Engineer: The target, an RNA polymerase sigma factor, offers a mostly helical surface where aromatic side chains lie among charged ones. A minibinder has to cover the greasy parts without stranding charges away from water.

The target sequence is: MAADDKIKEDFELTERLRDPDQSRAAFTEVIARYSRPLYWQIRRMVQRHEDADDLLQNTFMKAWSSLDAFRGDARLGTWLYKIAINESLTFLEKERKRLNLSIDDQERNLIEAIEADPFTDGDEIKRKLRAAIASLPEKQRIVFNMRYYDEMKYEEMSRVLGTSVGALKASYHLAIKKIEHFFEETD

The starting binder is: SSEKSFDEKVIDELFESDKFKEGLDILLDAWDGLKKDGNADVRELLRKGRQIAEEAFEEAYKKIAQ

Predicted complex (target, then binder):
């Protein structure tokens, strides 16, 4: 589907979300459209399916409960990604506090979850890439996932994250270099 | 990296399943209740919706694993 068609569909969906008679049906379409991309954005941050599924449900619950606050002057996707990323970061922060983990401790736990996950197939290169991404600082990990997997334009990433386009380009470049080093060290 | 992994196939199957759609309807009812400051029925709907999501995932996993 062309990018213009997606923008037009989001605009029409947003208008229906504002109409009390159509909002329930429109939100069902929001969930259908955004479940897959939001799930993977979350999963790449938290690794475990069960955690990602819970956070996806929380994301949609917060979006639905905050629908009156969504004025529609931003793209629907931008708004939903903001919520999903915040849910993921809040989860990781709460987990560190609850378990008295350093950031490095949590990184190791994420990598161990990737290695132990029976859900993941035996593709060693893909598993190694997931581990390399998990070894990035959280902000660089988010930037990498948005740019590499979602192919999100830097301008939209800037709106979601509140970070300048120049800083995002630099962050992505650094993330790539760290991933390359990870492959060299573990090969 | 253009080929779908096993997990990507399982999640695609999950989001397309009739059971996921059933769970979705139940979760929307629960979320409406939370929006209106609902009570005990809301919590039961949330539990039921989560259980159905777990069952849908297990079914998707088995289908793709064959």
């Amino acid at each position: 589907m062309a990018a213009d068609d997606k923008i037009k569909e989001d605009f029409e969906l947003t208008e229906r979300l504002r109409d009390p008679d159509q909002s329930r049906a429109a939100f069902t379409e929001v969930i259908a459209r955004y479940s897959r991309p939001l799930y993977w954005q979350i999963r790449r941050m938290v690794q475990r399916h069960e955690d990602a599924d819970d956070l996806l449900q929380n994301t949609f619950m917060k979006a639905w409960s905050s629908l009156d606050a969504f004025r529609g002057d931003a793209r629907l996707g931008t708004w939903l990604y903001k919520i999903a990323i915040n849910e993921s970061l809040t989860f990781l922060e709460k987990e560190r506090k609850r378990l008295n983990l350093s950031i490095d401790d949590q990184e190791r736990n994420l990598i161990e979850a990737i290695e132990a996950d029976p859900f993941t197939d035996g593709d060693e290169i893909k598993r190694k890439l997931r581990a390399a991404i998990a070894s990035l600082p959280e902000k660089q990990r988010i930037v990498f996932n948005m740019r590499y997997y979602d192919e999100m334009k830097y301008e939209e990433m800037s709106r979601v994250l509140g970070t300048s386009v120049g800083a995002l380009k630099a962050s992505y470049h650094l993330a790539i270099k760290k991933i390359e080093h990870f492959f060299e060290e573990t090969d | 990296s253009s080929e779908k992994s096993f997990d990507e196939k399982v999640i695609d199957e999950l989001f397309e399943s009739d059971k996921f759609k059933e769970g979705l309807d139940i979760l929307l009812d629960a979320w409406d209740g939370l929006k209106k400051d609902g009570n005990a029925d809301v919590r039961e709907l949330l539990r039921k919706g989560r259980q159905i999501a777990e069952e849908a995932f297990e079914e998707a996993y088995k289908k793709i694993a064959q």

Analyst: Every structure and outcome here is computed, and none is measured. Each variant is built on, and compared with, the incumbent, the best design so far.

Engineer: Does mutating the binder's aspartate 7 to glutamine and leucine 28 to glutamate impair binding?

Analyst: Yes, predicted binding is severely impaired, and no reliable pose emerges. Asp7, in helix 1, normally pairs with target Arg130, while Leu28, in helix 2, lies against target Arg24, Phe27 and Ile31. Putting a charge on that largely hydrophobic patch is a plausible cost.

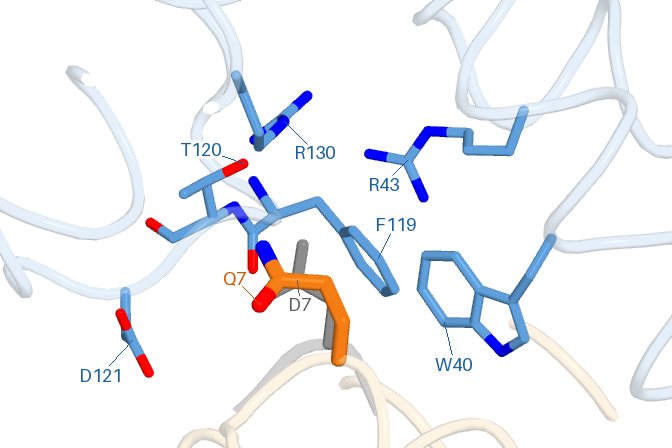
Aspartate 7 to glutamine, overlaid on the earlier pose near target Phe119 and Arg130, with the old side chain gray, the new orange and target residues blue. Throughout, dashed lines are the polar contacts of just the one model drawn; the description keeps to bonds found in a majority of the models.

Engineer: How does aspartate 7 to tyrosine with isoleucine 11 to methionine fare?

Analyst: About equally, by prediction. Tyr7 trades the salt bridge for hydrogen bonds to target Tyr39, Arg43 and His49. Met11, a helical turn along, still touches target Tyr39 and Trp40.

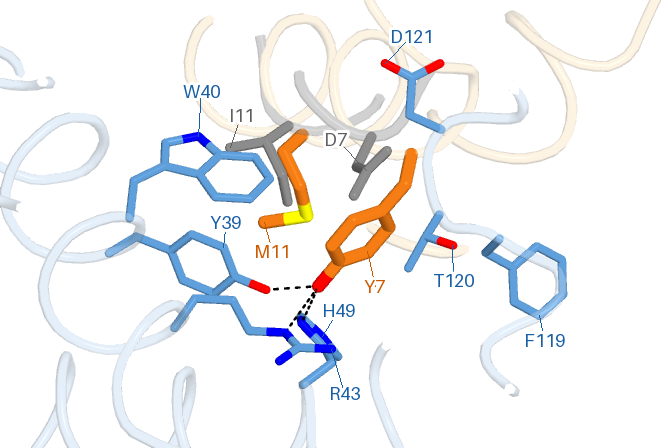
Aspartate 7 to tyrosine and isoleucine 11 to methionine, beside target Tyr39, Trp40 and His49.

Engineer: Report the expected outcome of glutamate 16 to lysine with phenylalanine 57 to leucine.

Analyst: Likely much impaired, with no dependable pose. Lysine puts a like charge where Glu16 pairs with target Arg36, and helix 3 loses the ring that meets target His49 and Phe119. Either could be responsible.

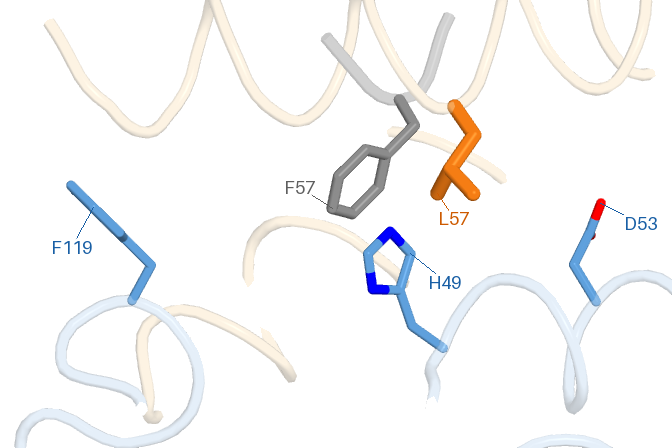
Phenylalanine 57 to leucine, near target His49 and Phe119.

Engineer: How's binding affected by serine 5 to leucine and tryptophan 31 to phenylalanine?

Analyst: Negatively, in the model. Leu5, in the opening loop, reaches target Asp123, Lys126 and Arg130. Phe31 keeps target Phe60 and Met61, exchanging Gln57 for Phe27 and Trp64. These contacts don't explain the decline.

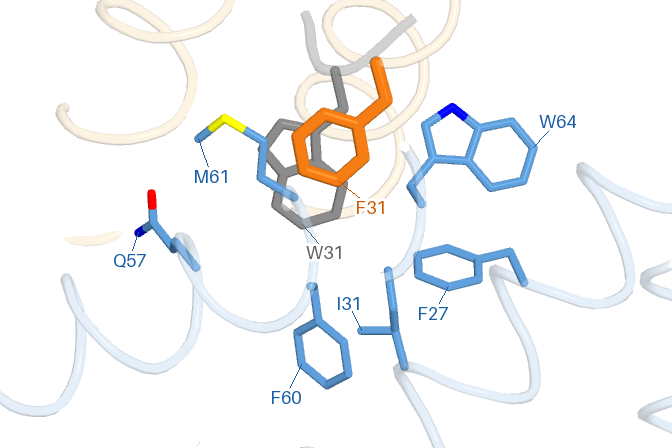
Tryptophan 31 to phenylalanine, among target Phe60, Met61 and Trp64.

Engineer: Does aspartate 7 to leucine with tryptophan 31 to tyrosine strengthen the hold?

Analyst: No, predicted binding gets weaker. Leu7 touches target Trp40 and Thr120 but cannot form a salt bridge. Tyr31 leaves target Gln57, Phe60 and Met61 for Trp64 and Ser65, perhaps uncovering hydrophobic surface.

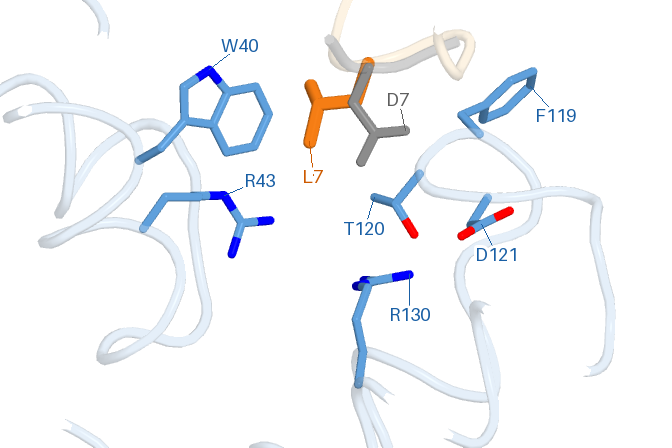
Aspartate 7 to leucine, near target Trp40 and Thr120.

Engineer: Does aspartate 7 to glutamate with isoleucine 11 to methionine impair binding?

Analyst: No, modelled binding is left intact. The longer acid pairs with target Arg43 instead of Arg130 and hydrogen-bonds to Tyr39. Met11 retains target Tyr39 and Trp40 but loses Phe119.

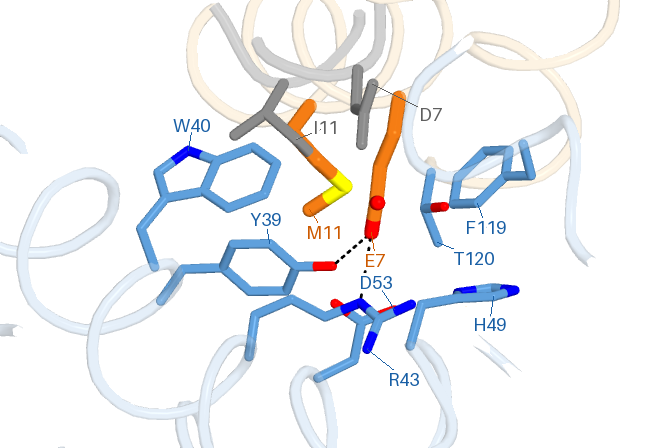
Aspartate 7 to glutamate and isoleucine 11 to methionine, beside target Tyr39, Trp40 and Arg43.

Engineer: Briefly, how does leucine 27 to isoleucine with phenylalanine 57 to isoleucine fare?

Analyst: Far worse in the prediction, which cannot place the binder reliably. Leu27 normally rests on target Gln57, and binder Phe57 on target His49 and Phe119. Isoleucine branches close to the backbone and may fit these helical sites poorly.

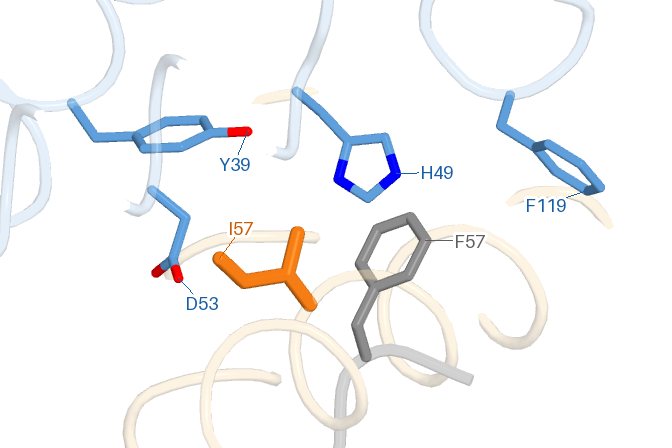
Phenylalanine 57 to isoleucine, near target His49 and Phe119.

Engineer: What is expected from serine 5 to threonine with aspartate 7 to glutamate?

Analyst: Likely comparable to the incumbent. Thr5 settles against target Lys126, which serine only grazes, and Glu7 again pairs with target Arg43. Swapping arginine partners may be an even trade.

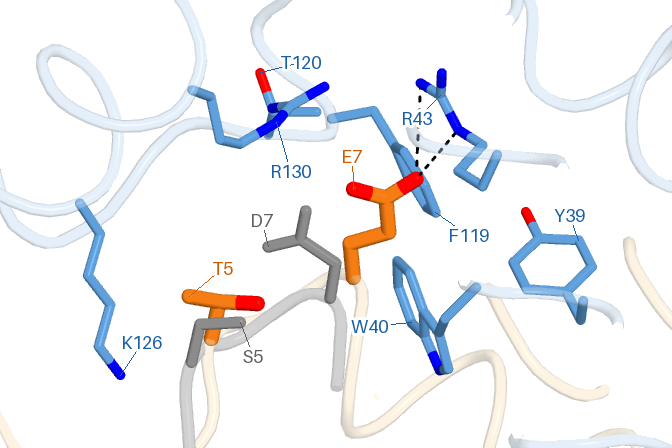
Serine 5 to threonine and aspartate 7 to glutamate, with target Arg43 and Lys126.

Engineer: How's binding affected by serine 5 to threonine and isoleucine 11 to methionine?

Analyst: It isn't, really, as computed. Thr5 meets target Lys126, and Met11 adds target His49 to isoleucine's partners. Flexible, hydrophobic methionine seems an adequate substitute.

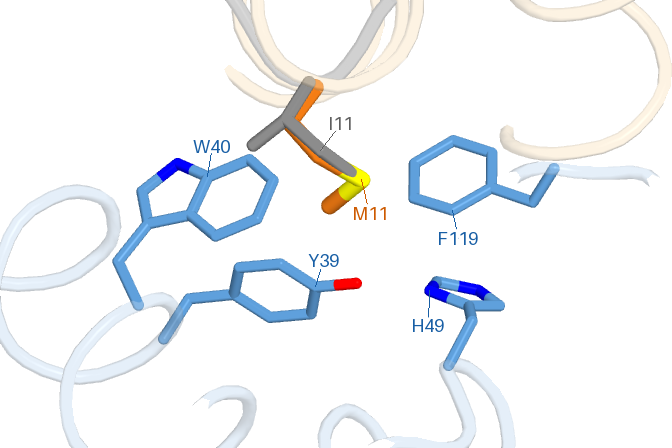
Isoleucine 11 to methionine, among target Tyr39, Trp40, His49 and Phe119.

Engineer: Does phenylalanine 15 to aspartate with tryptophan 31 to isoleucine strengthen the hold?

Analyst: No, predicted binding is far weaker, and the pose is unresolved. Phe15, in helix 1, normally covers target Ser35, Arg36, Tyr39 and Leu56. A small acid probably cannot replace that packing, though position 31 shrinks too.

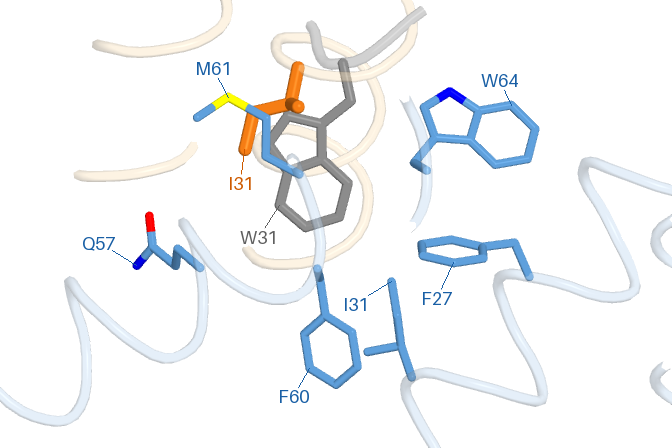
Tryptophan 31 to isoleucine, overlaid on the earlier pose near target Phe60 and Met61.

Engineer: Does aspartate 12 to glutamine with leucine 34 to isoleucine impair binding?

Analyst: Yes, severely, in a prediction that yields no trustworthy pose. Neutral glutamine cannot keep Asp12's salt bridge to target Arg36. Leu34 only brushes target Met61, so the lost charge is the likelier cause, though it isn't isolated.

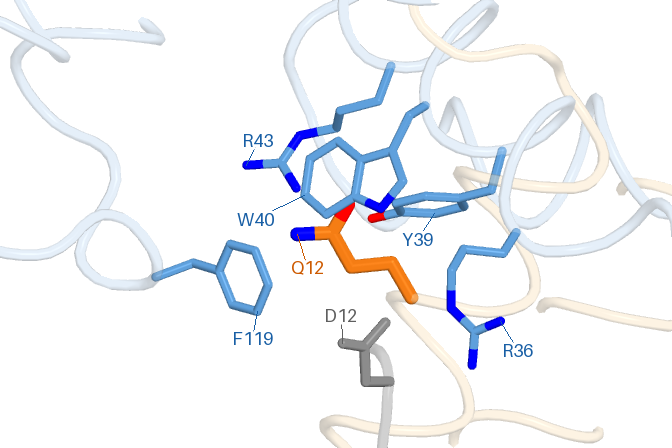
Aspartate 12 to glutamine, overlaid on the earlier pose near target Arg36.

Engineer: Describe how glutamate 8 to phenylalanine with isoleucine 11 to valine fares.

Analyst: Far worse, as modelled, without a settled pose. Both original residues touch target Trp40. A rigid ring might crowd it, while the shorter valine might leave a gap.

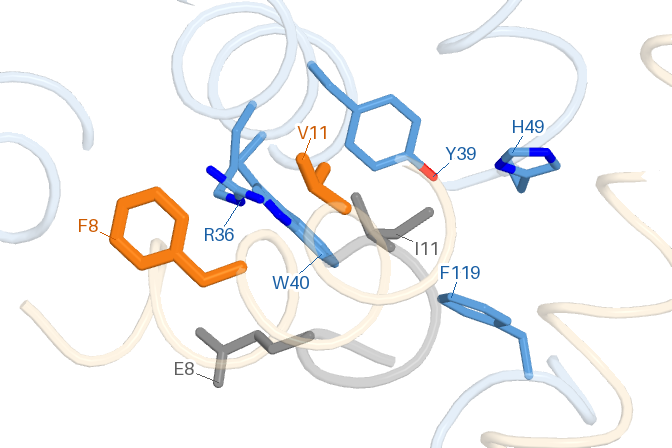
Glutamate 8 to phenylalanine and isoleucine 11 to valine, overlaid on the earlier pose near target Tyr39 and Trp40.

Engineer: Report the expected outcome of glutamate 3 to tyrosine with glutamate 8 to tryptophan.

Analyst: Likely much impaired, and the placement is uncertain. Glu3, in the loop, has a backbone hydrogen bond with target Lys126. Bulk at position 8, beside target Trp40, is again suspect, but both mutations also remove negative charge.

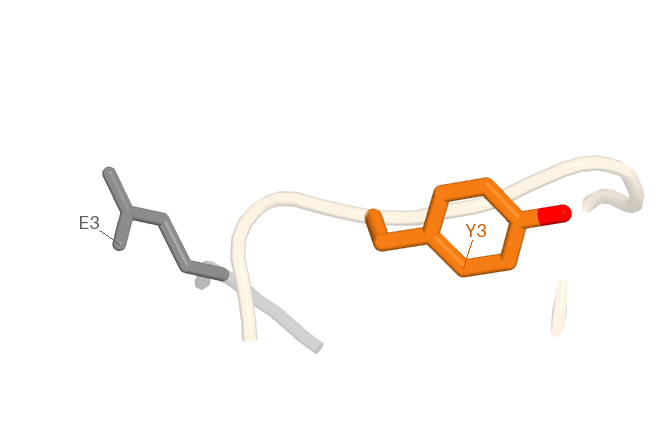
Glutamate 3 to tyrosine, overlaid on the earlier pose, with no target residue close enough to draw.

Engineer: How's binding affected by isoleucine 11 to tyrosine and leucine 24 to tryptophan?

Analyst: Positively, by prediction, and this variant becomes the incumbent. Tyr11 keeps the packing against target Tyr39 and Trp40 and adds hydrogen bonds to Tyr39, His49 and Asp53. Trp24 extends beyond leucine's partner, target Ile31, to Gln57, Phe60 and Met61, and binder Phe20 now meets target Ile31 and Ser35. A hydroxyl plausibly suits the polar site and a broad ring the greasy one, but their contributions aren't separated.

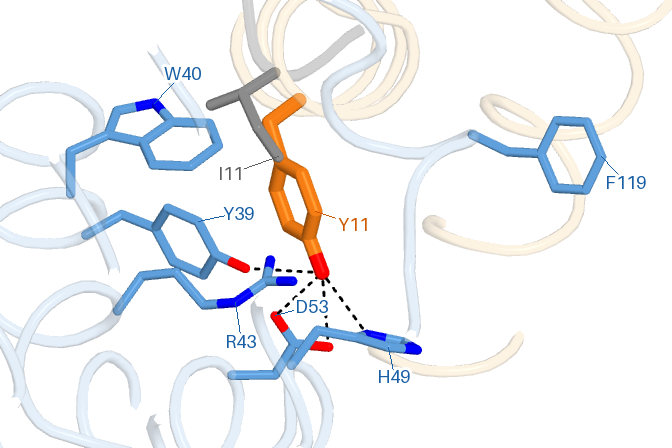
Isoleucine 11 to tyrosine, among target Tyr39, His49 and Asp53.

Engineer: Does phenylalanine 20 to histidine with leucine 28 to glutamate strengthen the hold?

Analyst: No, computed binding gets far weaker, with no credible pose. Phe20 covers target Ile31 and Ser35, and Leu28 now covers target Arg24, Phe27 and Trp64. Polar replacements probably spoil this hydrophobic face of helix 2.

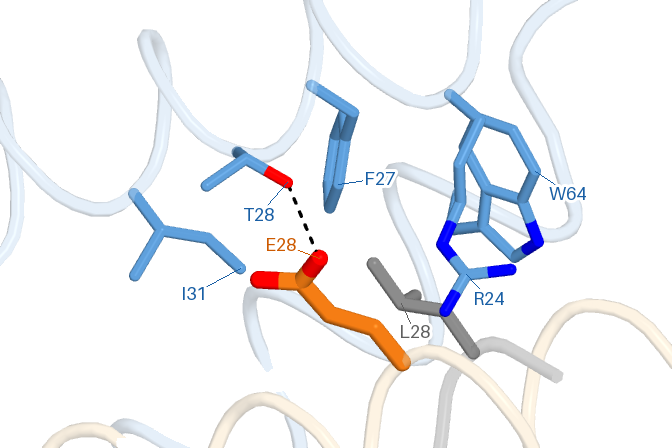
Leucine 28 to glutamate, near target Arg24, Phe27 and Trp64.

Engineer: Does aspartate 7 to glutamate with tryptophan 31 to valine impair binding?

Analyst: No, it improves predicted binding, and both mutations carry forward. In the incumbent, Asp7 already reaches target Trp40 and Arg43. Glu7 adds target Phe119 and a hydrogen bond to Tyr39, although binder Tyr11 loses target Trp40. Val31 keeps tryptophan's current partners, target Met61, Trp64 and Ser65, and binder Lys35 also reaches that serine. With Trp24 covering target Phe60, position 31 may no longer need bulk. Earlier Glu7 variants come out level, so glutamate alone cannot take the credit.

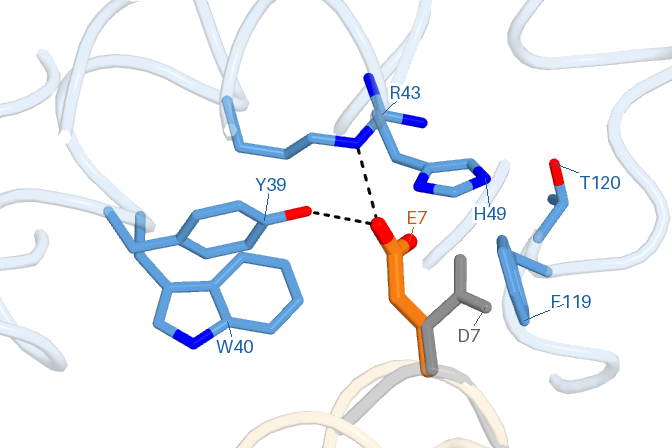
Aspartate 7 to glutamate, beside target Tyr39, Arg43 and Phe119.

Engineer: How does glutamate 7 to aspartate with tyrosine 11 to phenylalanine fare?

Analyst: Far worse, by prediction. Asp7 loses the links to target Arg43 and Tyr39. Phe11 still packs but, lacking the hydroxyl, loses the hydrogen bonds to target Tyr39, His49 and Asp53. Helix 3 also releases target Phe119. The polar network appears to matter beyond packing alone.

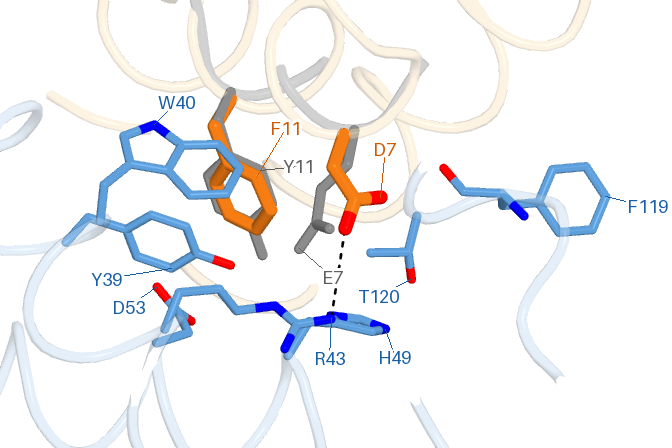
Glutamate 7 to aspartate and tyrosine 11 to phenylalanine, near target Tyr39, Arg43, His49 and Asp53.

Engineer: Report the expected outcome of aspartate 12 to tyrosine with phenylalanine 15 to leucine.

Analyst: Likely much impaired, and the pose shifts. Tyr12 loses the salt bridge to target Arg36 and finds no lasting partner. Leu15 leaves phenylalanine's site for target Glu29 and Ala32. Together, the original residues probably hold helix 1 in register.

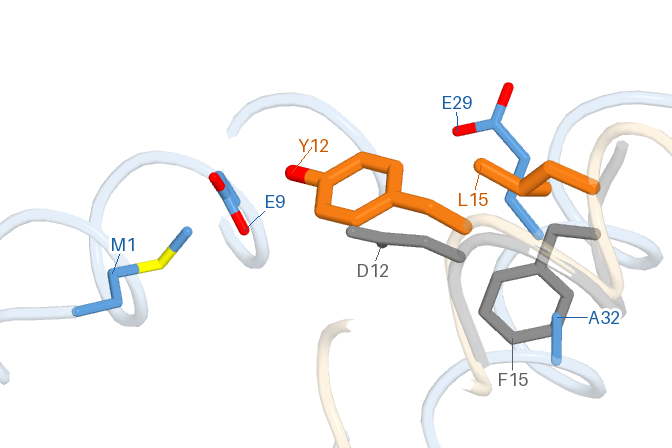
Aspartate 12 to tyrosine and phenylalanine 15 to leucine, with the old binder overlaid on the new pose near target Glu29 and Ala32.

Engineer: Which design ranks best overall?

Analyst: The one carrying Glu7, Tyr11, Trp24 and Val31. It is predicted to bind far better than the start, with a confidently modelled interface.

Its sequence is: SSEKSFEEKVYDELFESDKFKEGWDILLDAVDGLKKDGNADVRELLRKGRQIAEEAFEEAYKKIAQ

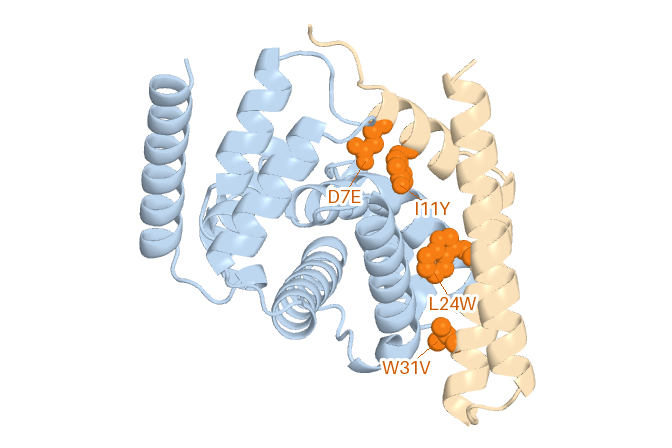
The final complex, target pale blue and binder pale orange, with side chains that differ from the start as orange spheres.

Engineer: What does this target want from a binder?

Analyst: The mutations come in pairs, so preferences at single positions are inferences. On helix 1, the predictions favor glutamate at 7 for target Arg43, tyrosine at 11 for target Tyr39, His49 and Asp53, and phenylalanine at 15, flanked by acids at 12 and 16 for target Arg36.

On helix 2, they favor hydrophobic Phe20, Trp24 and Leu28 over the target's Phe27, Ile31, Phe60 and Trp64, with valine sufficient at 31 when Trp24 is present. On helix 3, they favor keeping Phe57's ring against target His49 and Phe119.

They argue against acids at 15 or 28, bulky rings at 8, removing the acids facing target Arg36, and shortening Glu7 while stripping Tyr11 of its hydroxyl.